# Mutational analysis of an antibody Fv against the Rz1 lytic protein

The target was the bacterial Rz1 lytic protein: MTVLPLMLLVLSLTGCGSTKTEYVSAPHVPIPASLTADCPIPDIPDKMTWGDIAEYNIELMSVIKACNLDKRAIREIEAERVK

The starting Fv, with VH and VL each numbered sequentially, was: VH: EVQLVQSGAEVKKPGASVKVSCKASGYTFTSSWIYWVRQAPGQGLEWIGEILPYNGLTNFNEKFKSRATLTVDTSTSTAYLELSSLRSEDTAVYYCARRLFPTYWGQGTLVTVSS VL: DIQMTQSPSSLSASVGDRVTITCKASQNINSRLAWFQQKPGKAPKGLIYSASSLYSGVPSRFSGSGSGTDFTLTISSLQPEDFATYYCQQYLGTPWTFGQGTKVEIK

Co-folded model of the target and the binder:
């Protein structure tokens, strides 16, 4: 084993940079980072009355629904990838 | 200590567009809906629409849907209302507000549409 | 769309008077109703949510009642700072809609 065979092996492992390798594969569509962001949590007031709990629940449900639309968008991207 | 600070007054001609800004501070911008309301001089309040900054999801009053655009810039915590094809009846003070309680309102932006 | 009808459109009253403002919804909104106060040149300020719950810092002379379609804002003893325009708003469904407003003026 000489230094030259090792250098050729290293170049082969990094061949993406020095030789063109063409693969026939499905198109890769990256998922936008905005779709993978954590679902937001509405700020919790310092003081909460019974009415505040009910209002918070309504707002929380609206945010969950919005977040679920992002998950649907991810499913649509994945469905397009497999065509 | 929630604040919504709006851009300054605007004077426009009929047919033009206007873009009003609303800079938010003191809360998590992405997690609460912001809605827009207008008030013509001497008149009541009219809801235009709302946006959730998290993903830009919008709901509109059908009256405005064809002319109004709501956007956000989360890097500056700023919401925008753009209203196109302006008419004299669009003369009003435009308010942004954080939707959920307690509701906080911007100071208002007077938009005047005149020839 | 859910229409909100306020009455009266204006009223005149003296300091110390009991003031009653009504708001009617075109359909059942359960208790999804808020009341706002607005002074000239100022943004609206929240008074009441869920028909009868006071916002933090709102004086106890303000009260709200009602459910379904008929709602009332009451000021038990009017103060000088209460001369303003009052709006109801439904938040059951979009578009969010407001009453036409009730201007409370000095008699």
């Amino acid at each position: 084993m000489t230094v030259l065979p090792l250098m050729l092996l290293v170049l082969s492992l990094t061949g993406c940079g020095s030789t063109k390798t063409e693969y026939v594969s499905a198109p890769h569509v990256p998922i936008p980072a905005s779709l993978t962001a954590d679902c937001p949590i509405p700020d919790i007031p310092d003081k909460m009355t019974w009415g505040d709990i009910a209002e918070y629940n309504i707002e929380l449900m609206s945010v969950i629904k919005a977040c679920n639309l992002d998950k649907r968008a991810i499913r649509e991207i994945e469905a397009e990838r497999v065509k | 200590e929630v604040q919504l600070v709006q851009s300054g007054a605007e004077v426009k001609k009929p047919g033009a567009s206007v873009k009003v800004s609303c800079k938010a501070s003191g809360y998590t911008f992405t997690s609460s809906w912001i809605y827009w309301v207008r008030q013509a001089p001497g008149q009541g309040l009219e809801w235009i629409g709302e946006i959730l900054p998290y993903n830009g999801l919008t709901n509109f009053n059908e009256k405005f849907k064809s002319r109004a655009t709501l956007t956000v810039d989360t890097s500056t915590s700023t919401a925008y209302l753009e209203l196109s094809s302006l008419r004299s009846e669009d003369t009003a003070v435009y308010y942004c507000a954080r939707r959920l309680f307690p509701t906080y309102w911007g100071q208002g932006t007077l938009v005047t549409v005149s020839s | 769309d859910i229409q909100m009808t306020q009455s009266p459109s204006s009223l005149s009253a003296s300091v110390g008077d009991r003031v009653t403002i009504t708001c009617k919804a075109s359909q059942n909104i359960n208790s999804r109703l808020a009341w706002f106060q607005q002074k000239p040149g100022k943004a609206p300020k929240g008074l009441i949510y869920s028909a009868s719950s006071l916002y933090s810092g709102v004086p106890s002379r303000f009260s709200g009642s009602g459910s379904g379609t008929d709602f009332t804002l009451t000021i038990s003893s009017l103060q000088p700072e209460d001369f303003a325009t009052y709006y109801c708003q439904q938040y059951l469904g979009t578009p969010w809609t407001f009453g036409q407003g009730t201007k409370v003026e000095i008699k």

All structures and changes in binding described here were predicted by computation, and none was confirmed by measurement.

## 1. VH position 27

Mutating Y to E at position 27 of VH, in CDR-H1, was expected to lower affinity for the target relative to the starting design. The mutation exchanged an aromatic ring for a negative charge. Neither design could be placed reliably on the target, so no particular contact could explain the result.

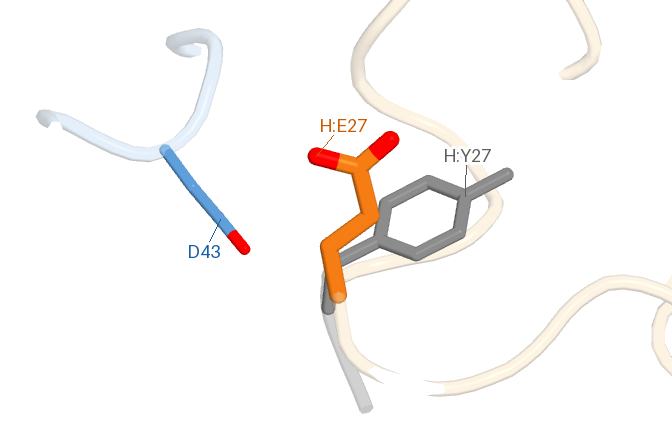
Y to E at VH position 27 near target D43, with the old side chain in gray, the new one in orange and the target in blue. Only one of the repeated predictions is pictured each time, with dashes for its possible hydrogen bonds; the text follows the consensus of the predictions, so the two can differ.

## 2. VH position 55

With N changed to I at position 55 of VH, predicted binding was worse than for the starting design. Isoleucine removed an amide capable of hydrogen bonding from CDR-H2, but the binding mode remained too uncertain to show whether that mattered.

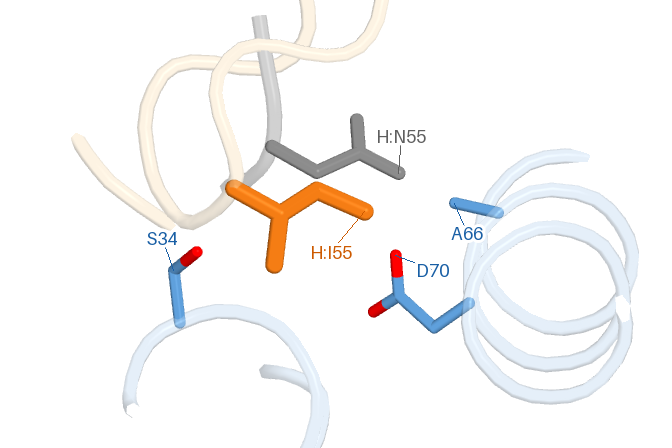
N to I at VH position 55, with target S34, A66 and D70.

## 3. VH position 54

Binding was evaluated for Y to R at position 54 of VH, which was predicted to hurt it. A flexible, positive side chain replaced a ring in CDR-H2. Again no dependable complex emerged, and the starting design was retained.

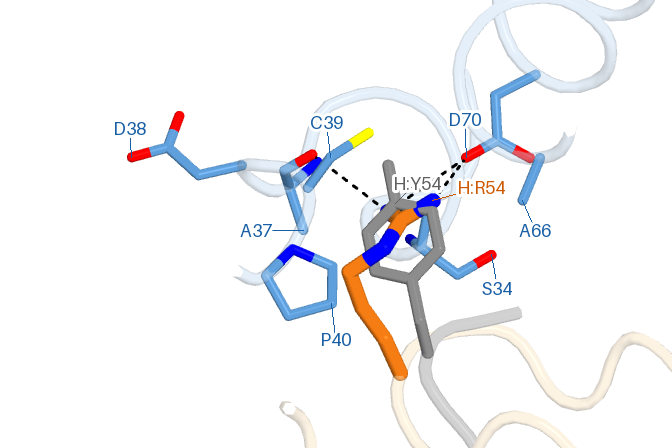
Y to R at VH position 54, with target S34, A37 to P40, A66 and D70.

## 4. VL position 32

Mutating R to E at position 32 of VL was expected to lower affinity. This reversed a charge in CDR-L1. Added negative charge might suit a target with many acidic residues poorly, although there was no reliable pose to support that inference.

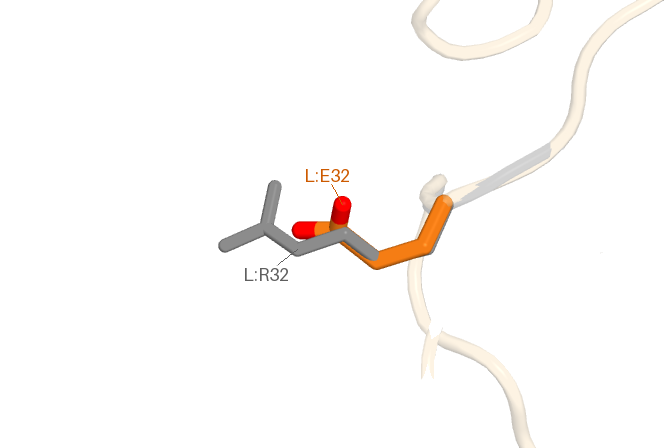
R to E at VL position 32, with the old binder laid onto the new pose and no target residue near enough to draw.

## 5. VH position 55

Under the mutation of N to D at position 55 of VH, computed binding was worse. Aspartate kept the shape of asparagine but turned its neutral amide into an acid. The placement of the Fv was still unresolved, and the starting design remained the best design so far.

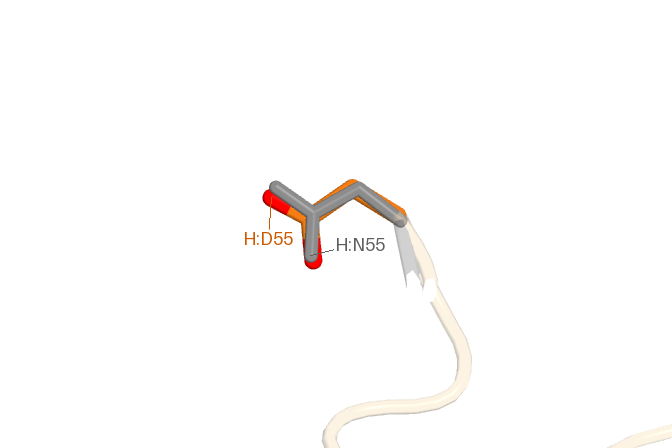
N to D at VH position 55, with the old binder laid onto the new pose and no target residue within drawing range.

## 6. VL position 91

Binding was evaluated for Y to K at position 91 of VL, which was predicted to help it. Whereas the tyrosine-bearing design had no settled position on the target, the new lysine in CDR-L3 formed a salt bridge with target E55, a helical residue. Pairing these opposite charges plausibly helped to anchor the Fv. This variant became the best design so far.

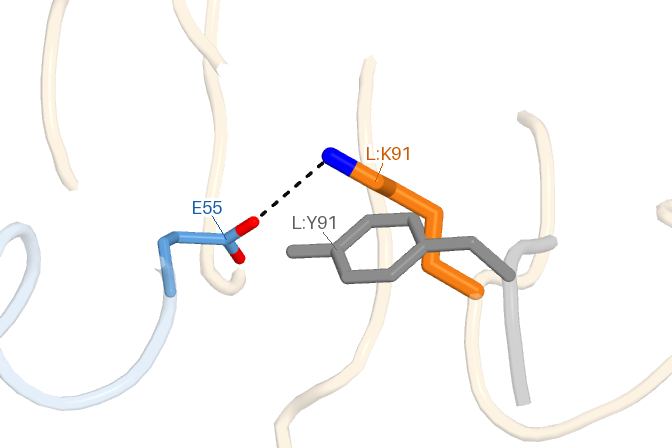
Y to K at VL position 91, with target E55.

## 7. VL position 55

Mutating Y to Q at position 55 of VL was expected to raise affinity further. Neither the tyrosine nor the smaller, polar glutamine made lasting contact with the target from this CDR-L2 position, so the contacts did not explain the gain. The mutation was carried forward alongside VL K91.

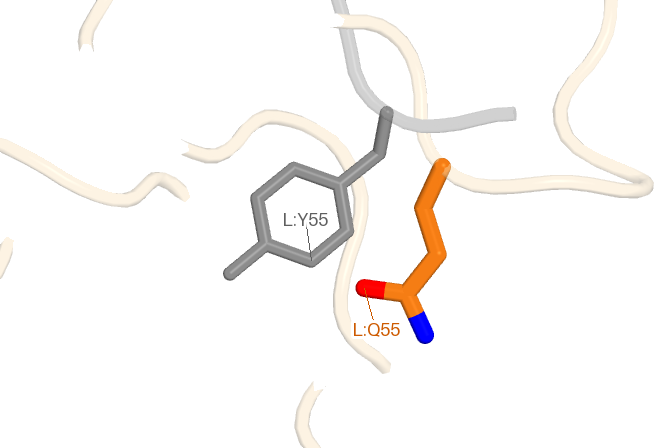
Y to Q at VL position 55, with no target residue close enough to show.

## 8. VH positions 32 and 57, VL position 49

With S changed to H at position 32 of VH, L to A at position 57 of VH and Y to L at position 49 of VL, predicted binding was far better. In CDR-H1, the serine had made no persistent contact, whereas histidine lay against target P42 and D43 and hydrogen bonded to the D43 backbone. Its longer, polar ring appeared well suited to reaching this target loop.

In CDR-H2, VH L57 had rested on target A66 and L69, which alanine only grazed. In the VL framework, Y49 had packed against and hydrogen bonded to target D52, while leucine lay against target E55 instead.

Other contacts shifted too. VH W33 gained packing against target A66, and VH Y54 gained packing and a backbone hydrogen bond at target D38. Packing was lost between VH S31 and target P40, VH Y54 and target D70, and VH L100 and target P42. No single mutation could be credited, and all three were kept in the best design so far.

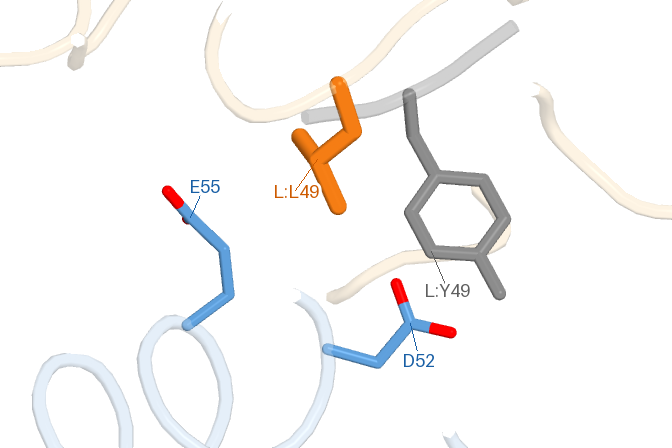
Y to L at VL position 49, with target D52 and E55.

## 9. VH positions 54 and 103, VL position 93

Binding was evaluated for Y to H at position 54 of VH, T to Q at position 103 of VH and G to S at position 93 of VL, which together were predicted neither to help nor to hurt appreciably. VH Y54 had hydrogen bonded to the backbone of target A37 and D38 and to target D70, while packing against target D38, C39, P40 and C67. Histidine kept only the P40 packing and the D70 hydrogen bond.

The other two positions, in CDR-H3 and CDR-L3, had no stable target contact before or after mutation. A smaller ring that still bonded to target D70 may therefore have sufficed, although compensation by the other mutations could not be excluded. The variant was not adopted.

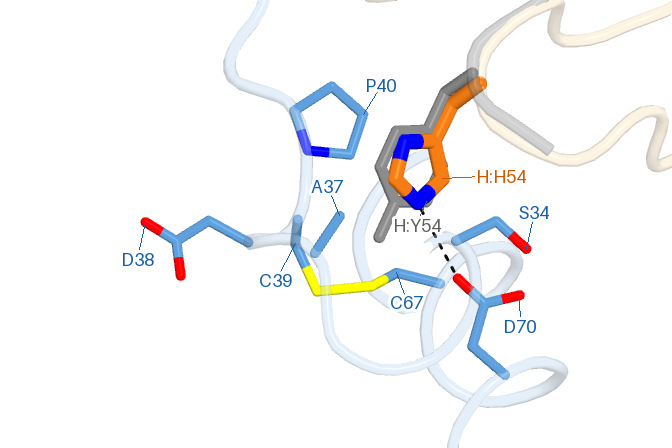
Y to H at VH position 54, with target S34, A37 to P40, C67 and D70.

## 10. VL position 96

Mutating W to H at position 96 of VL was expected to leave affinity essentially intact. Neither ring engaged the target consistently from this CDR-L3 position, which fitted the tolerance of a smaller, more polar residue. The best design so far kept its tryptophan.

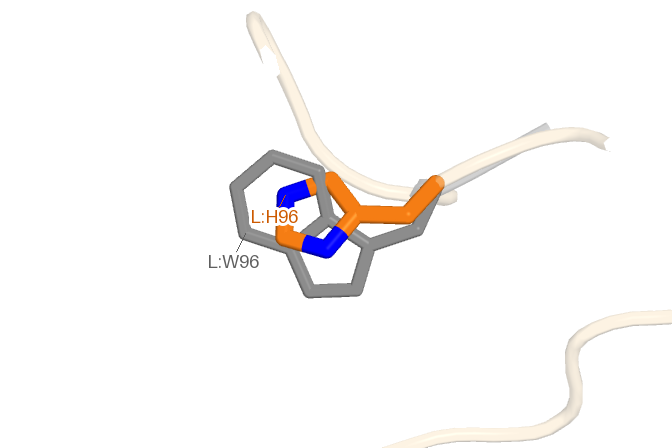
W to H at VL position 96, with no target residue near enough to appear.

## 11. VH position 54

Under the mutation of Y to W at position 54 of VH, modelled binding was far worse. Tryptophan packed broadly, against target A37 to P40, C67 and D70, and kept the hydrogen bond to the D38 backbone. However, it lost the tyrosine's hydrogen bonds to the A37 backbone and to D70. Since the histidine variant had tolerated losing the former, the D70 bond seemed the more important, and wider packing apparently could not replace it. The variant was discarded.

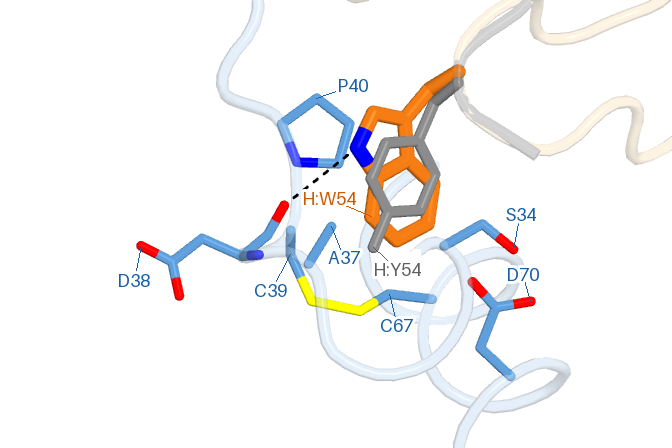
Y to W at VH position 54, with target S34, A37 to P40, C67 and D70.

## 12. VH position 54

Binding was evaluated again for Y to R at position 54 of VH, now in the best design so far, and the mutation was predicted to hurt it severely. Arginine retained the hydrogen bond to the target D38 backbone and the packing against target C39 and P40, but lost the tyrosine's other contacts. Despite its positive charge, it did not pair with target D70.

Nearby, VH W33 exchanged its hydrogen bond to target S62 for one to target E59 and left target A66, while VH L52 left target V63. VH F101 gained packing against target P42 and E59. Loss of the D70 bond, shared with the tryptophan variant, and this looser hold on the helix probably both contributed. Tyrosine was retained.

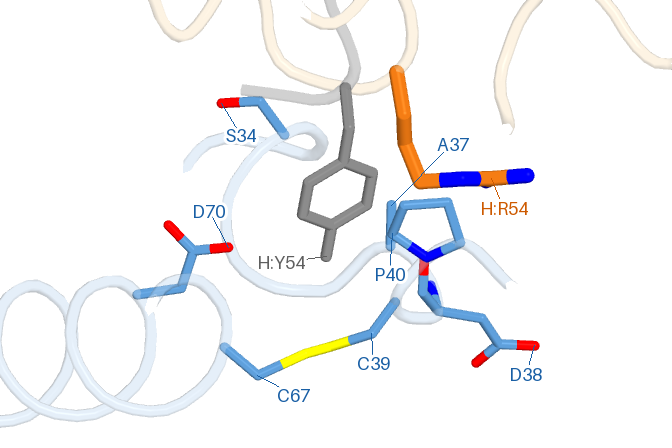
Y to R at VH position 54, with target S34, A37 to P40, C67 and D70.

## 13. VH positions 28, 31 and 54

Mutating T to P at position 28, S to D at position 31 and Y to W at position 54, all in VH, was expected to lower affinity sharply. No reliable complex remained, and the variant was rejected. In CDR-H1, VH T28 had hydrogen bonded to target D43 through both backbone and side chain, and VH S31 to the backbone of target I41. Proline has neither a backbone NH nor a hydroxyl to donate, and aspartate added negative charge near an acidic loop. Because tryptophan alone had already caused a large predicted loss, the cost of the other two mutations remained uncertain.

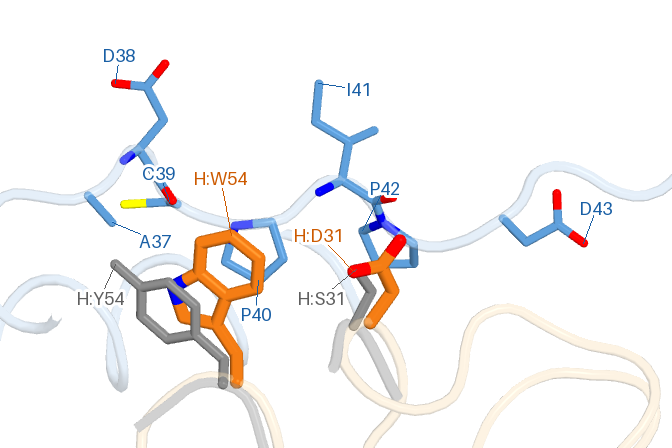
Y to W at VH position 54 and S to D at VH position 31, with target A37 to D43.

## 14. VH positions 32 and 101, VL position 32

With H changed to K at position 32 of VH, F to H at position 101 of VH and R to Y at position 32 of VL, computed binding was far worse. The Fv could no longer be positioned with confidence. VH H32 had held target P42 and D43, and VH F101, in CDR-H3, had packed against target P45, M48, D52, E55 and Y56. VL R32 had formed a salt bridge with target E55 and lain against target I58. Losing the histidine ring, the hydrophobic phenyl ring or the arginine charge could each have been responsible. None of the mutations was kept.

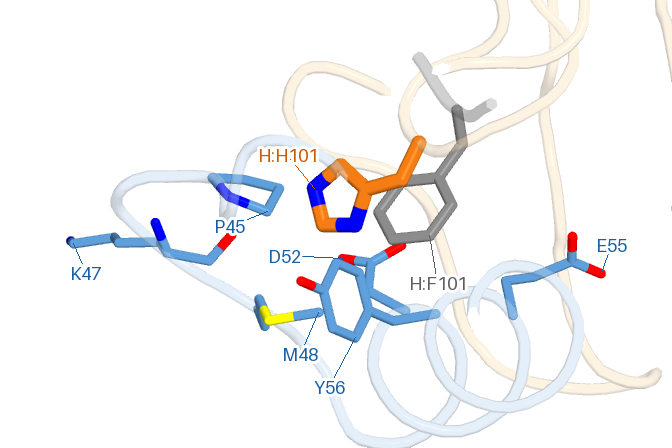
F to H at VH position 101, with target P45, K47, M48, D52, E55 and Y56.

## 15. VH position 55

Binding was evaluated for N to D at position 55 of VH in the best design so far, where it was predicted to do substantial harm. Asparagine had hydrogen bonded to the backbone of target A66 and to target D70, against which it also packed. With aspartate, no trustworthy pose was found. Its carboxylate cannot donate hydrogen bonds and would probably repel target D70. Loss of the donor could also account for the earlier isoleucine result.

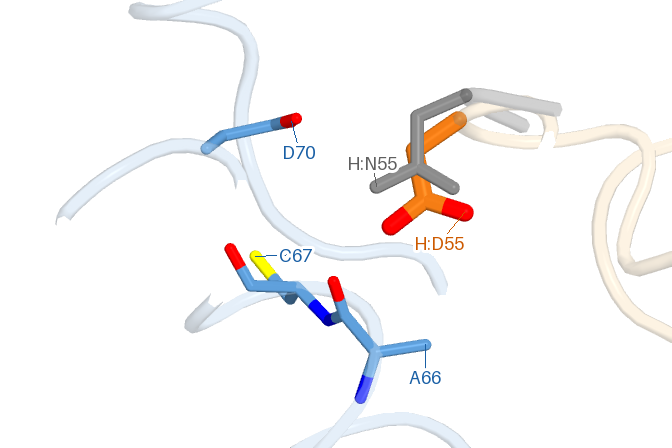
N to D at VH position 55, with the variant laid onto the earlier design's pose beside target A66, C67 and D70.

## Final design and requirements of the target

Variant 8 was the best overall. It carried S to H at position 32 and L to A at position 57 in VH, and Y to L at position 49, Y to Q at position 55 and Y to K at position 91 in VL. It was predicted to bind far better than the starting design, with moderate confidence in the interface.

Its sequence was: VH: EVQLVQSGAEVKKPGASVKVSCKASGYTFTSHWIYWVRQAPGQGLEWIGEILPYNGATNFNEKFKSRATLTVDTSTSTAYLELSSLRSEDTAVYYCARRLFPTYWGQGTLVTVSS VL: DIQMTQSPSSLSASVGDRVTITCKASQNINSRLAWFQQKPGKAPKGLILSASSLQSGVPSRFSGSGSGTDFTLTISSLQPEDFATYYCQQKLGTPWTFGQGTKVEIK

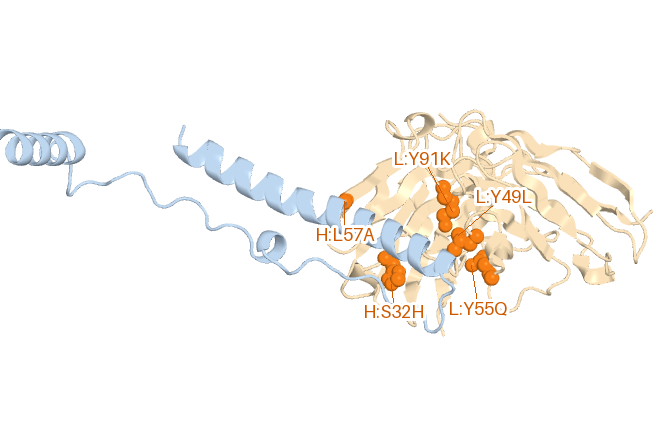
The whole final complex, with the target in pale blue, the binder in pale orange and side chains that differ from the start as orange spheres.

The predictions favored positive side chains facing the target's acidic helix. VL R32 and K91 paired with target E55, and VH R99 with target E59, while the hydroxyls of VL S50 and S53 bonded to target E55 and D52, respectively. Hydrophobic packing came from VH F101 between the target loop and helix, VH L100 at target Y56 and E59, VH L52 at target V63 and VH W33 at target A66. Several of these positions were never varied, so their roles rested on the model alone.

Around the target loop and D70, the predictions favored neutral hydrogen bond donors: VH T28, S31 and H32 along target I41 to D43, and VH Y54 and N55 at target D70. They argued against acidic residues at VH position 55 or VL position 32, against tryptophan or arginine at VH position 54, and against trading a hydrogen bond to target D70 for extra bulk.